Researcher: The target is an Actinomycetes protein, the insertion element IS150 protein InsJ-like helix-turn-helix domain-containing protein.

Target sequence: MELTSQERAELQALVYSPDVVATVATRARIVLWHAEGRQKKDVAALAGVSRPTVDLWLNRYVTQGIAGLLDRPRGAGREQVPCPGRKLGR

Starting minibinder: PSVPELSTKLFPHYIVAKAYFAIAIEELEEMGVDPKALERFRGKVEAFVKKSRERVEEPGPSPARLEYQLREMKRSARELKEMLERLAQ

Predicted structure:
């Protein structure tokens, strides 16, 4: 997977921002590690997830970009994506 | 200097909010909300994205200006989220 400079900067911003929830930051890390040439098994170990989970997020990123790394903002009972309001990262 | 610390705060909020509202529009379409209301919401999201990009690109010369820009981006996003919630009920 090759990332443009802009795509890399966007993913890095999600990883290093203290205001981004840990789940989204981890998904961004998965994409960045794979783009660096790491094998999926190594990315899974680094992220603490299964290899199918790594495949899920890589495929989502390839098809939907950053939006693919977020959860859908459906009704009650679903984990919300980080809202740009207060208390980001909870 | 590269992307300043100011961009480290503004840029992630912009990127997440942009993606969040793009998904929200898809969900409203799937729900079959009033097309006129959906187009109004889509227009507001477009304006928010354009303004937020401008804030990221020109955050201002001072920490106080950065805090203002970040506060305004968060306020605008909150207003859009409230509108989204009303459309989704």
């Amino acid at each position: 997977m090759e990332l443009t400079s802009q795509e890399r900067a966007e993913l890095q911003a999600l990883v290093y921002s203290p205001d981004v929830v840990a789940t989204v930051a981890t998904r961004a890390r998965i994409v960045l590690w794979h783009a660096e040439g790491r094998q999926k098994k190594d990315v899974a170990a680094l992220a603490g997830v299964s290899r199918p989970t790594v495949d899920l997020w890589l495929n989502r990123y390839v098809t939907q970009g950053i939006a693919g790394l977020l959860d859908r903002p459906r009704g009650a009972g679903r984990e919300q994506v980080p809202c740009p309001g207060r208390k980001l990262g909870r | 200097p590269s992307v300043p610390e100011l961009s480290t705060k503004l840029f992630p909020h912009y990127i997440v909010a942009k993606a969040y509202f793009a998904i929200a529009i898809e969900e409203l379409e799937e729900m079959g909300v009033d097309p006129k209301a959906l187009e109004r919401f889509r227009g507001k999201v477009e304006a928010f994205v354009k303004k937020s990009r401008e804030r990221v690109e020109e955050p201002g010369p001072s920490p106080a200006r950065l805090e203002y820009q970040l506060r305004e981006m968060k306020r605008s996003a909150r207003e859009l989220k409230e509108m989204l919630e009303r459309l989704a009920q």

Modeller: All structures and outcomes here are computed predictions, with no binding measurements behind them.

Researcher: Might the F11R/Y20E variant be expected to bind more poorly?

Modeller: Yes, poorer binding is expected. Originally, binder F11 rests against target E10 and A13, and binder Y20 against target P73. Both rings give way to charged side chains, probably sacrificing packing, but the variant cannot be placed reliably. The start remains the current lead.

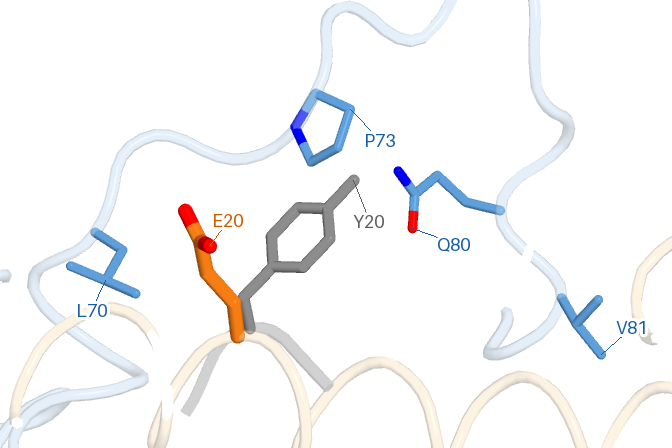
Y20E near target L70, P73 and V81, with the old side chain gray, the new one orange and target residues blue. Each close-up shows one of several predicted models, with close polar atoms joined by dashes; the text follows the consensus of the predictions, so the two can differ.

Researcher: Is H13I/V16F neutral as far as binding goes?

Modeller: No, it's predicted to be detrimental. Binder H13 lies against target D19 and L88, while binder V16 grazes target L14 and L70. Phenylalanine may be too bulky there, but the new pose is uncertain and either change could be responsible.

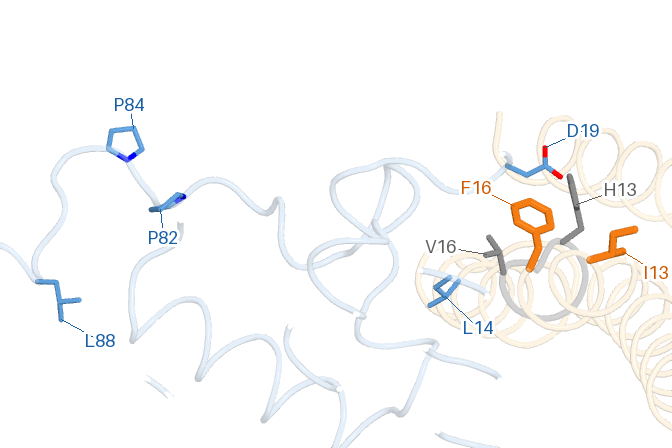
H13I/V16F with target L14, D19 and L88.

Researcher: Does I15Y compromise binding relative to the current lead?

Modeller: Yes, it compromises predicted binding. Binder I15 sits against target E10 and I66. Tyrosine has no dependable placement; its larger, polar-tipped ring may fit poorly where an aliphatic side chain sat.

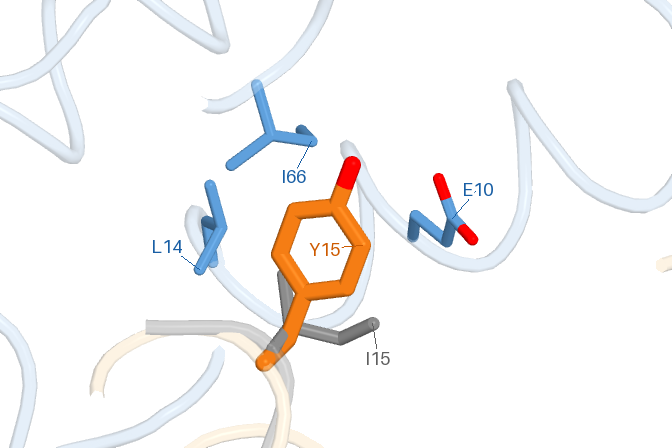
I15Y laid onto the earlier pose, beside target E10, L14 and I66.

Researcher: Characterise the binding outcome of F11M/E30N.

Modeller: Predicted binding is essentially unchanged, and the pair isn't kept. Binder M11 retains target A13 but loses E10, and binder N30 gives up the salt bridge to target R72. Neither lost contact appears essential.

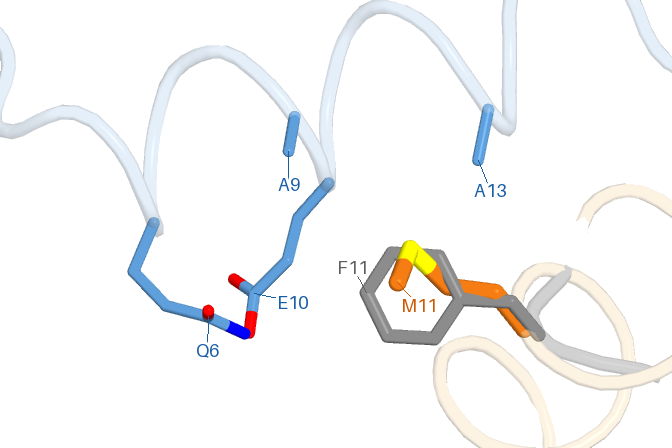
F11M beside target Q6, A9, E10 and A13.

Researcher: Might H13Y bind more poorly?

Modeller: No; modelled binding is similar, so the start stays. Tyrosine might stand in for histidine's ring against target D19 and L88, but its placement is too uncertain to tell.

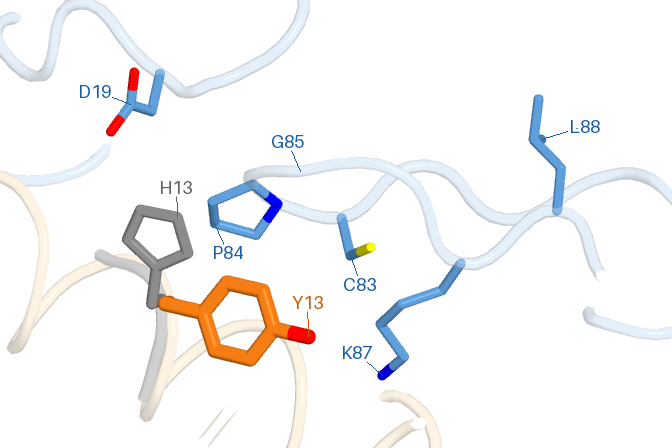
H13Y near target D19, P84 and L88.

Researcher: Is E26K/E30H neutral?

Modeller: No, it's computed to be detrimental. Binder E26 brushes target R72, and binder E30 forms a salt bridge with it. The new pose is unresolved. Since losing that bridge is tolerated in F11M/E30N, repulsion between lysine and the arginine is a plausible, unproven cause.

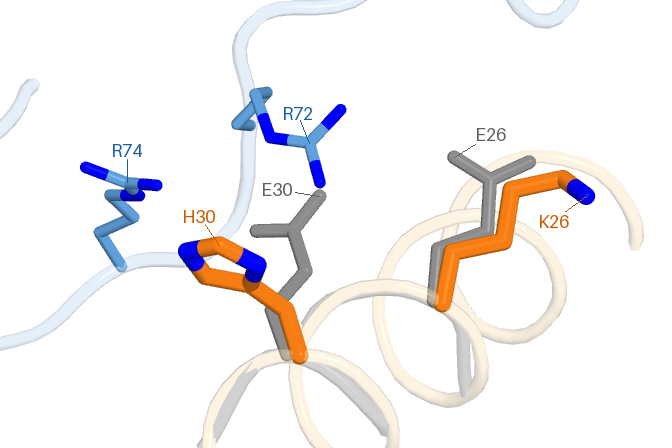
E26K/E30H laid onto the earlier pose, with target R72 and R74.

Researcher: Does R78M/L84F compromise binding?

Modeller: No, it's a large predicted improvement and becomes the current lead. In the binder's third helix, R78 only skims target G85, whereas M78 packs against target P82 and G85. Binder L84 has no stable contact, whereas F84 reaches target P73. Both seem to give the target's loop prolines a nonpolar surface, so the credit belongs to the pair.

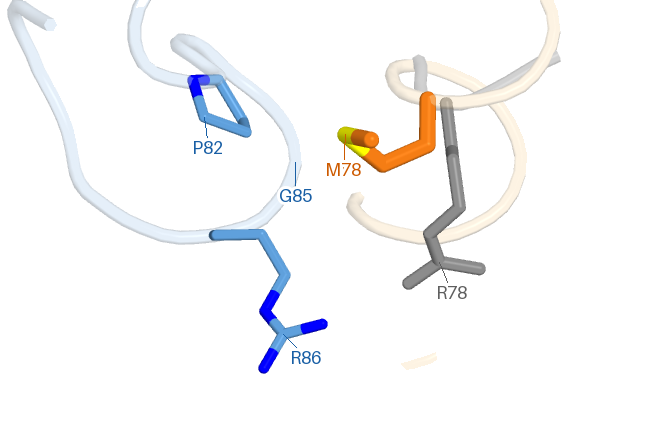
R78M beside target P82, G85 and R86.

Researcher: Characterise the outcome of P12G/A19V.

Modeller: Severely impaired binding is predicted. Binder P12 touches target A13, S17 and L88, and binder A19 nestles against target I66 and A67. Glycine could loosen the helix and valine could crowd the contact, but there is no trustworthy pose to distinguish these.

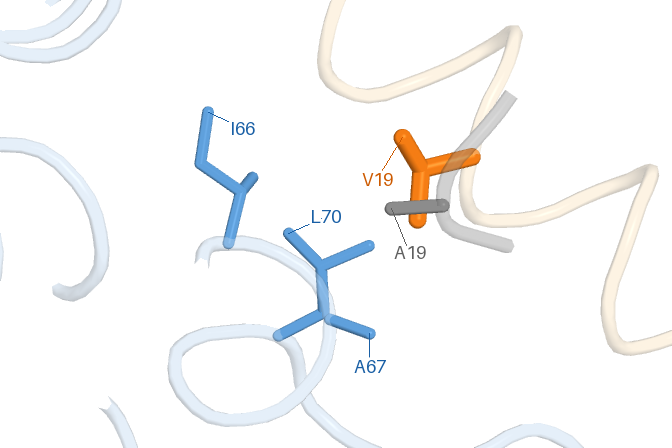
A19V with target I66, A67 and L70.

Researcher: Might Y20W be expected to bind more poorly?

Modeller: No; similar binding is expected, and it isn't adopted. Binder Y20 contacts target P73 and C83. Tryptophan meets target L70, P73 and R78 and hydrogen-bonds to the G77 backbone. Meanwhile, binder H13 gains target D19, but it and binder V16 lose target L88, so gains and losses may cancel.

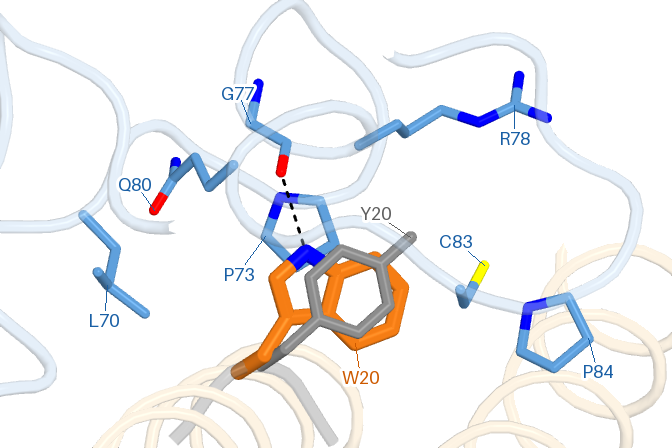
Y20W among target L70, P73, G77 and R78.

Researcher: Is A19I a neutral change?

Modeller: No, it's predicted to be highly detrimental. Although the pose is uncertain, this single change suggests that the space against target I66 and A67 takes a methyl group but not a branched side chain. That also fits the round containing A19V.

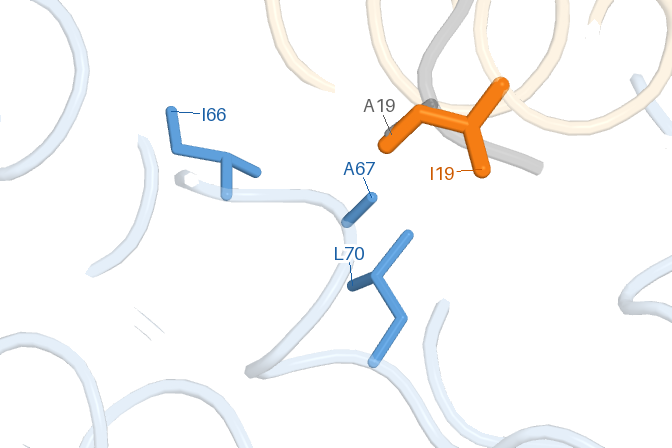
A19I with target I66, A67 and L70.

Researcher: Does V16A compromise binding?

Modeller: Yes, severely, according to the prediction. In the current lead, binder V16 leans on target L70 and L88. Alanine cannot be positioned with confidence and is probably too short to reach those leucines well.

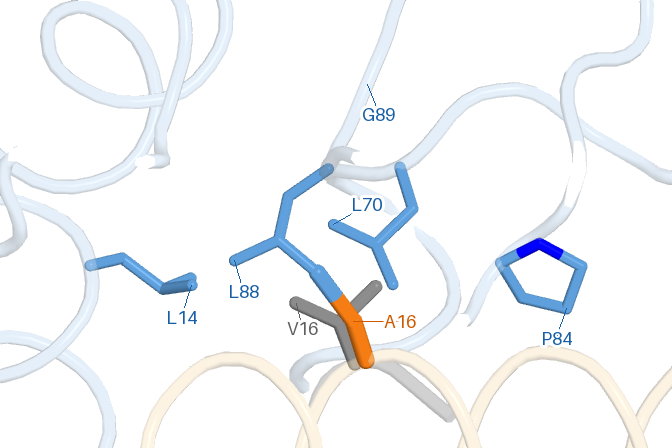
V16A near target L14, L70 and L88.

Researcher: How would you characterise Y20I?

Modeller: Greatly impaired predicted binding, with no reliable pose. As tryptophan is tolerated here, the surface around target P73 and C83 seems to prefer a broad aromatic face, which isoleucine lacks despite being hydrophobic.

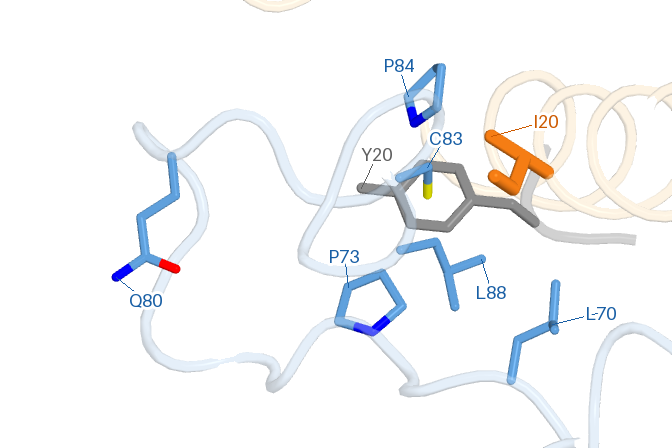
Y20I near target L70, P73 and C83.

Researcher: Might Y20K/F84W bind more poorly?

Modeller: Yes, poorer binding is expected. Binder K20 touches target L70 instead of P73 and C83, while binder W84 keeps target P73 and adds R74. The pose shifts, separating binder H13 and V16 from target L88, and binder K81 from target C83. Losing the ring at position 20 is a likely cause, though not isolated here.

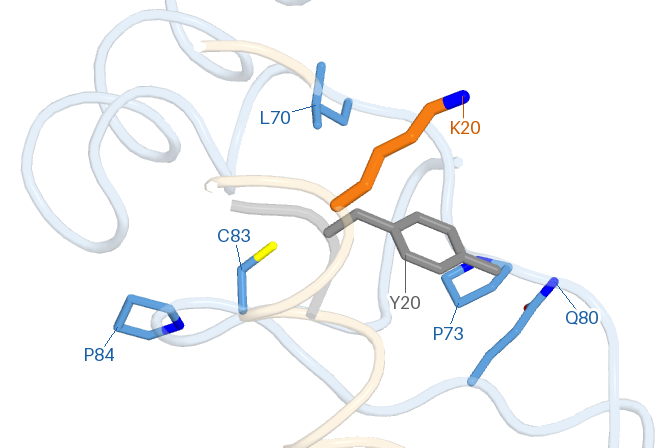
Y20K near target L70, P73 and C83.

Researcher: Is K9R/I15L neutral for binding?

Modeller: No, it's predicted to be beneficial, and both changes join the current lead. Binder K9 hardly reaches target D19, whereas arginine forms a salt bridge with it. Binder L15 preserves the packing against target E10 and I66. The pose moves, again losing those contacts with target L88 and C83. The bridge may outweigh the losses, but leucine's shape could also contribute.

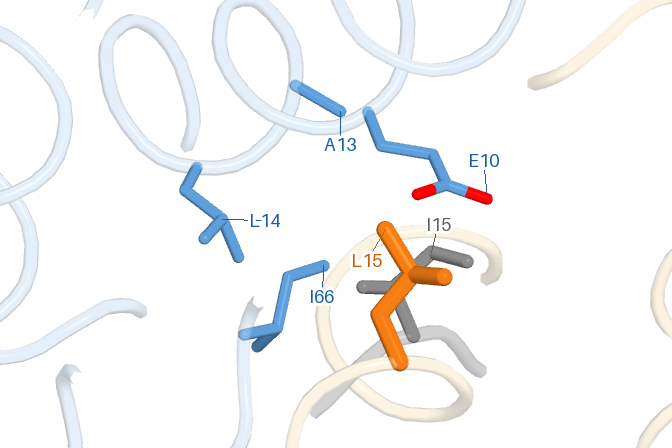
I15L beside target E10, A13, L14 and I66.

Researcher: Does P12A compromise binding relative to that lead?

Modeller: No, it's a large computed improvement and is carried forward. Binder P12 contacts target A13 and S17. Alanine keeps only the first, but binder T8 now settles against target A13, Y16 and S17. Alanine may regularise the helix by restoring the backbone NH that proline lacks, without glycine's flexibility.

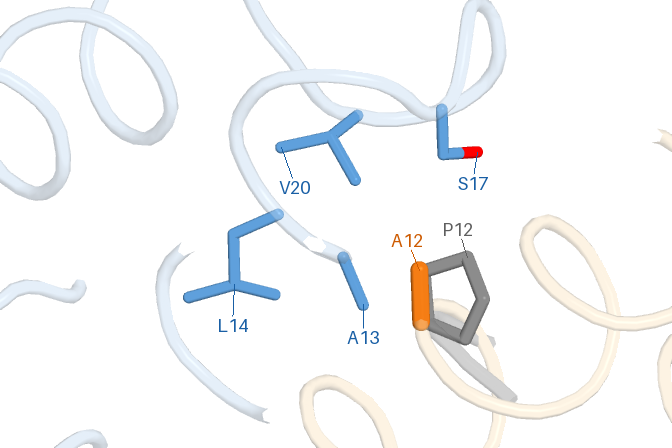
P12A near target A13, L14, S17 and V20.

Researcher: Characterise the binding outcome of E85L.

Modeller: Predicted binding is about the same, so the current lead stands. Binder E85 has no lasting target contact, and leucine merely grazes target R78, probably burying too little surface to matter.

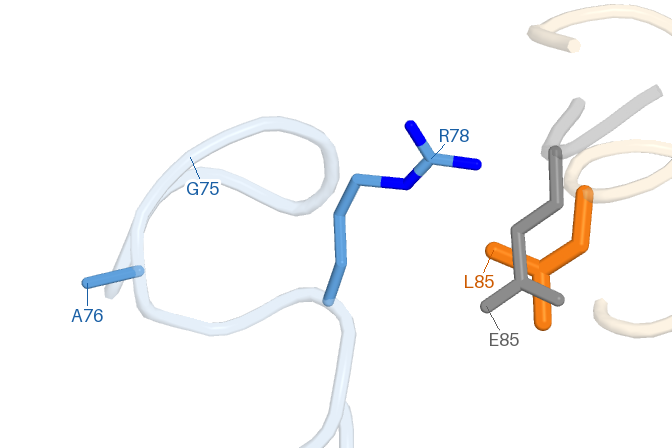
E85L near target G75, A76 and R78.

Researcher: Might T8I/H13R bind more poorly?

Modeller: No; similar binding is expected, and the pair isn't retained. Binder I8 keeps threonine's partners. Binder H13 only brushes target P82, whereas arginine forms a salt bridge with target D19, touches L88 and hydrogen-bonds to the P84 and R86 backbones. Binder R9 and V16 also gain packing. However, binder K74 loses its bridge to target D19, and binder L15 loses target L14, perhaps offsetting the gains.

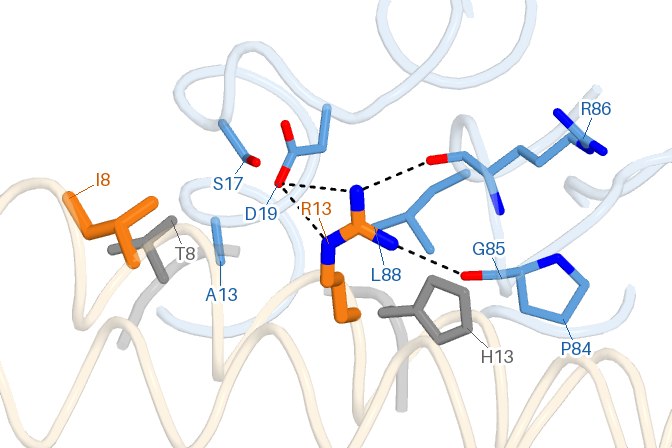
T8I/H13R with target A13, S17, D19, P84, R86 and L88.

Researcher: Is R9H/E85Q neutral?

Modeller: No, it's predicted to be detrimental. Binder H9 keeps target P18 and adds S17, but loses arginine's bridge to D19. Binder position 85 still has no steady partner. As the pose shifts, binder I23 gains target R72, but binder T8, Y20 and E27 lose contacts with target S17, V81 and the R74 backbone, respectively. The shorter, mostly uncharged histidine is the likelier cause.

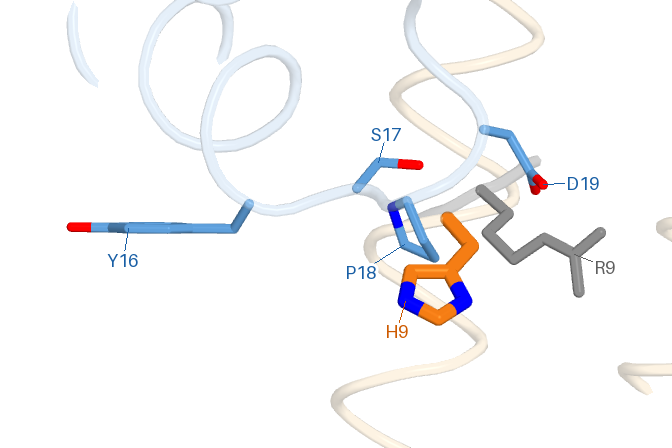
R9H beside target Y16, S17, P18 and D19.

Researcher: Which design is best overall?

Modeller: K9R/P12A/I15L/R78M/L84F, which is predicted to bind far better than the start and has a confidently modelled interface.

Its sequence: PSVPELSTRLFAHYLVAKAYFAIAIEELEEMGVDPKALERFRGKVEAFVKKSRERVEEPGPSPARLEYQLREMKRSAMELKEMFERLAQ

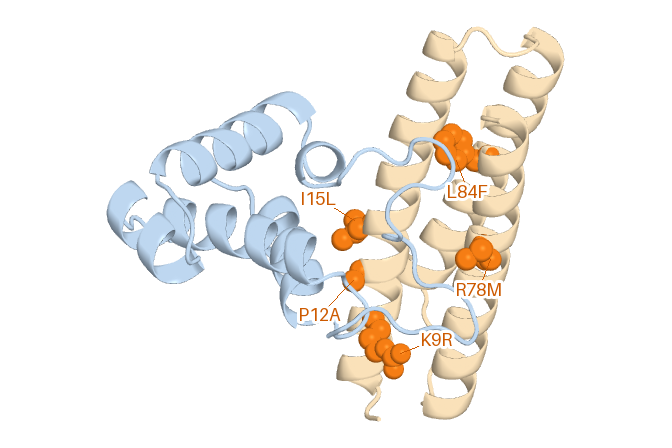
The final complex, with the target pale blue, the binder pale orange and side chains differing from the start as orange spheres.

Researcher: What does this target want from a binder?

Modeller: The predictions favor a closely fitted nonpolar face on the binder's first helix. Alanine suits position 12, against target A13, and position 19, against target I66, A67 and L70. Medium aliphatic side chains suit 15 and 16, and an aromatic ring suits 20, against target P73. Binder I23 extends this face, though no round varies it.

Charges flank that face: binder R9 and K74 pair with target D19, and binder E27 with target R72 and R74, although only position 9 is varied among these. On the third helix, binder M78 and F84 are favored together, the first against target C83 and P84, the second against target P73 and R74.

The predictions argue against proline at binder position 12, tyrosine at 15, shrinking 16, enlarging 19 or removing the ring at 20. Less certainly, they disfavor losing the arginine at 9 or placing positive charge beside target R72.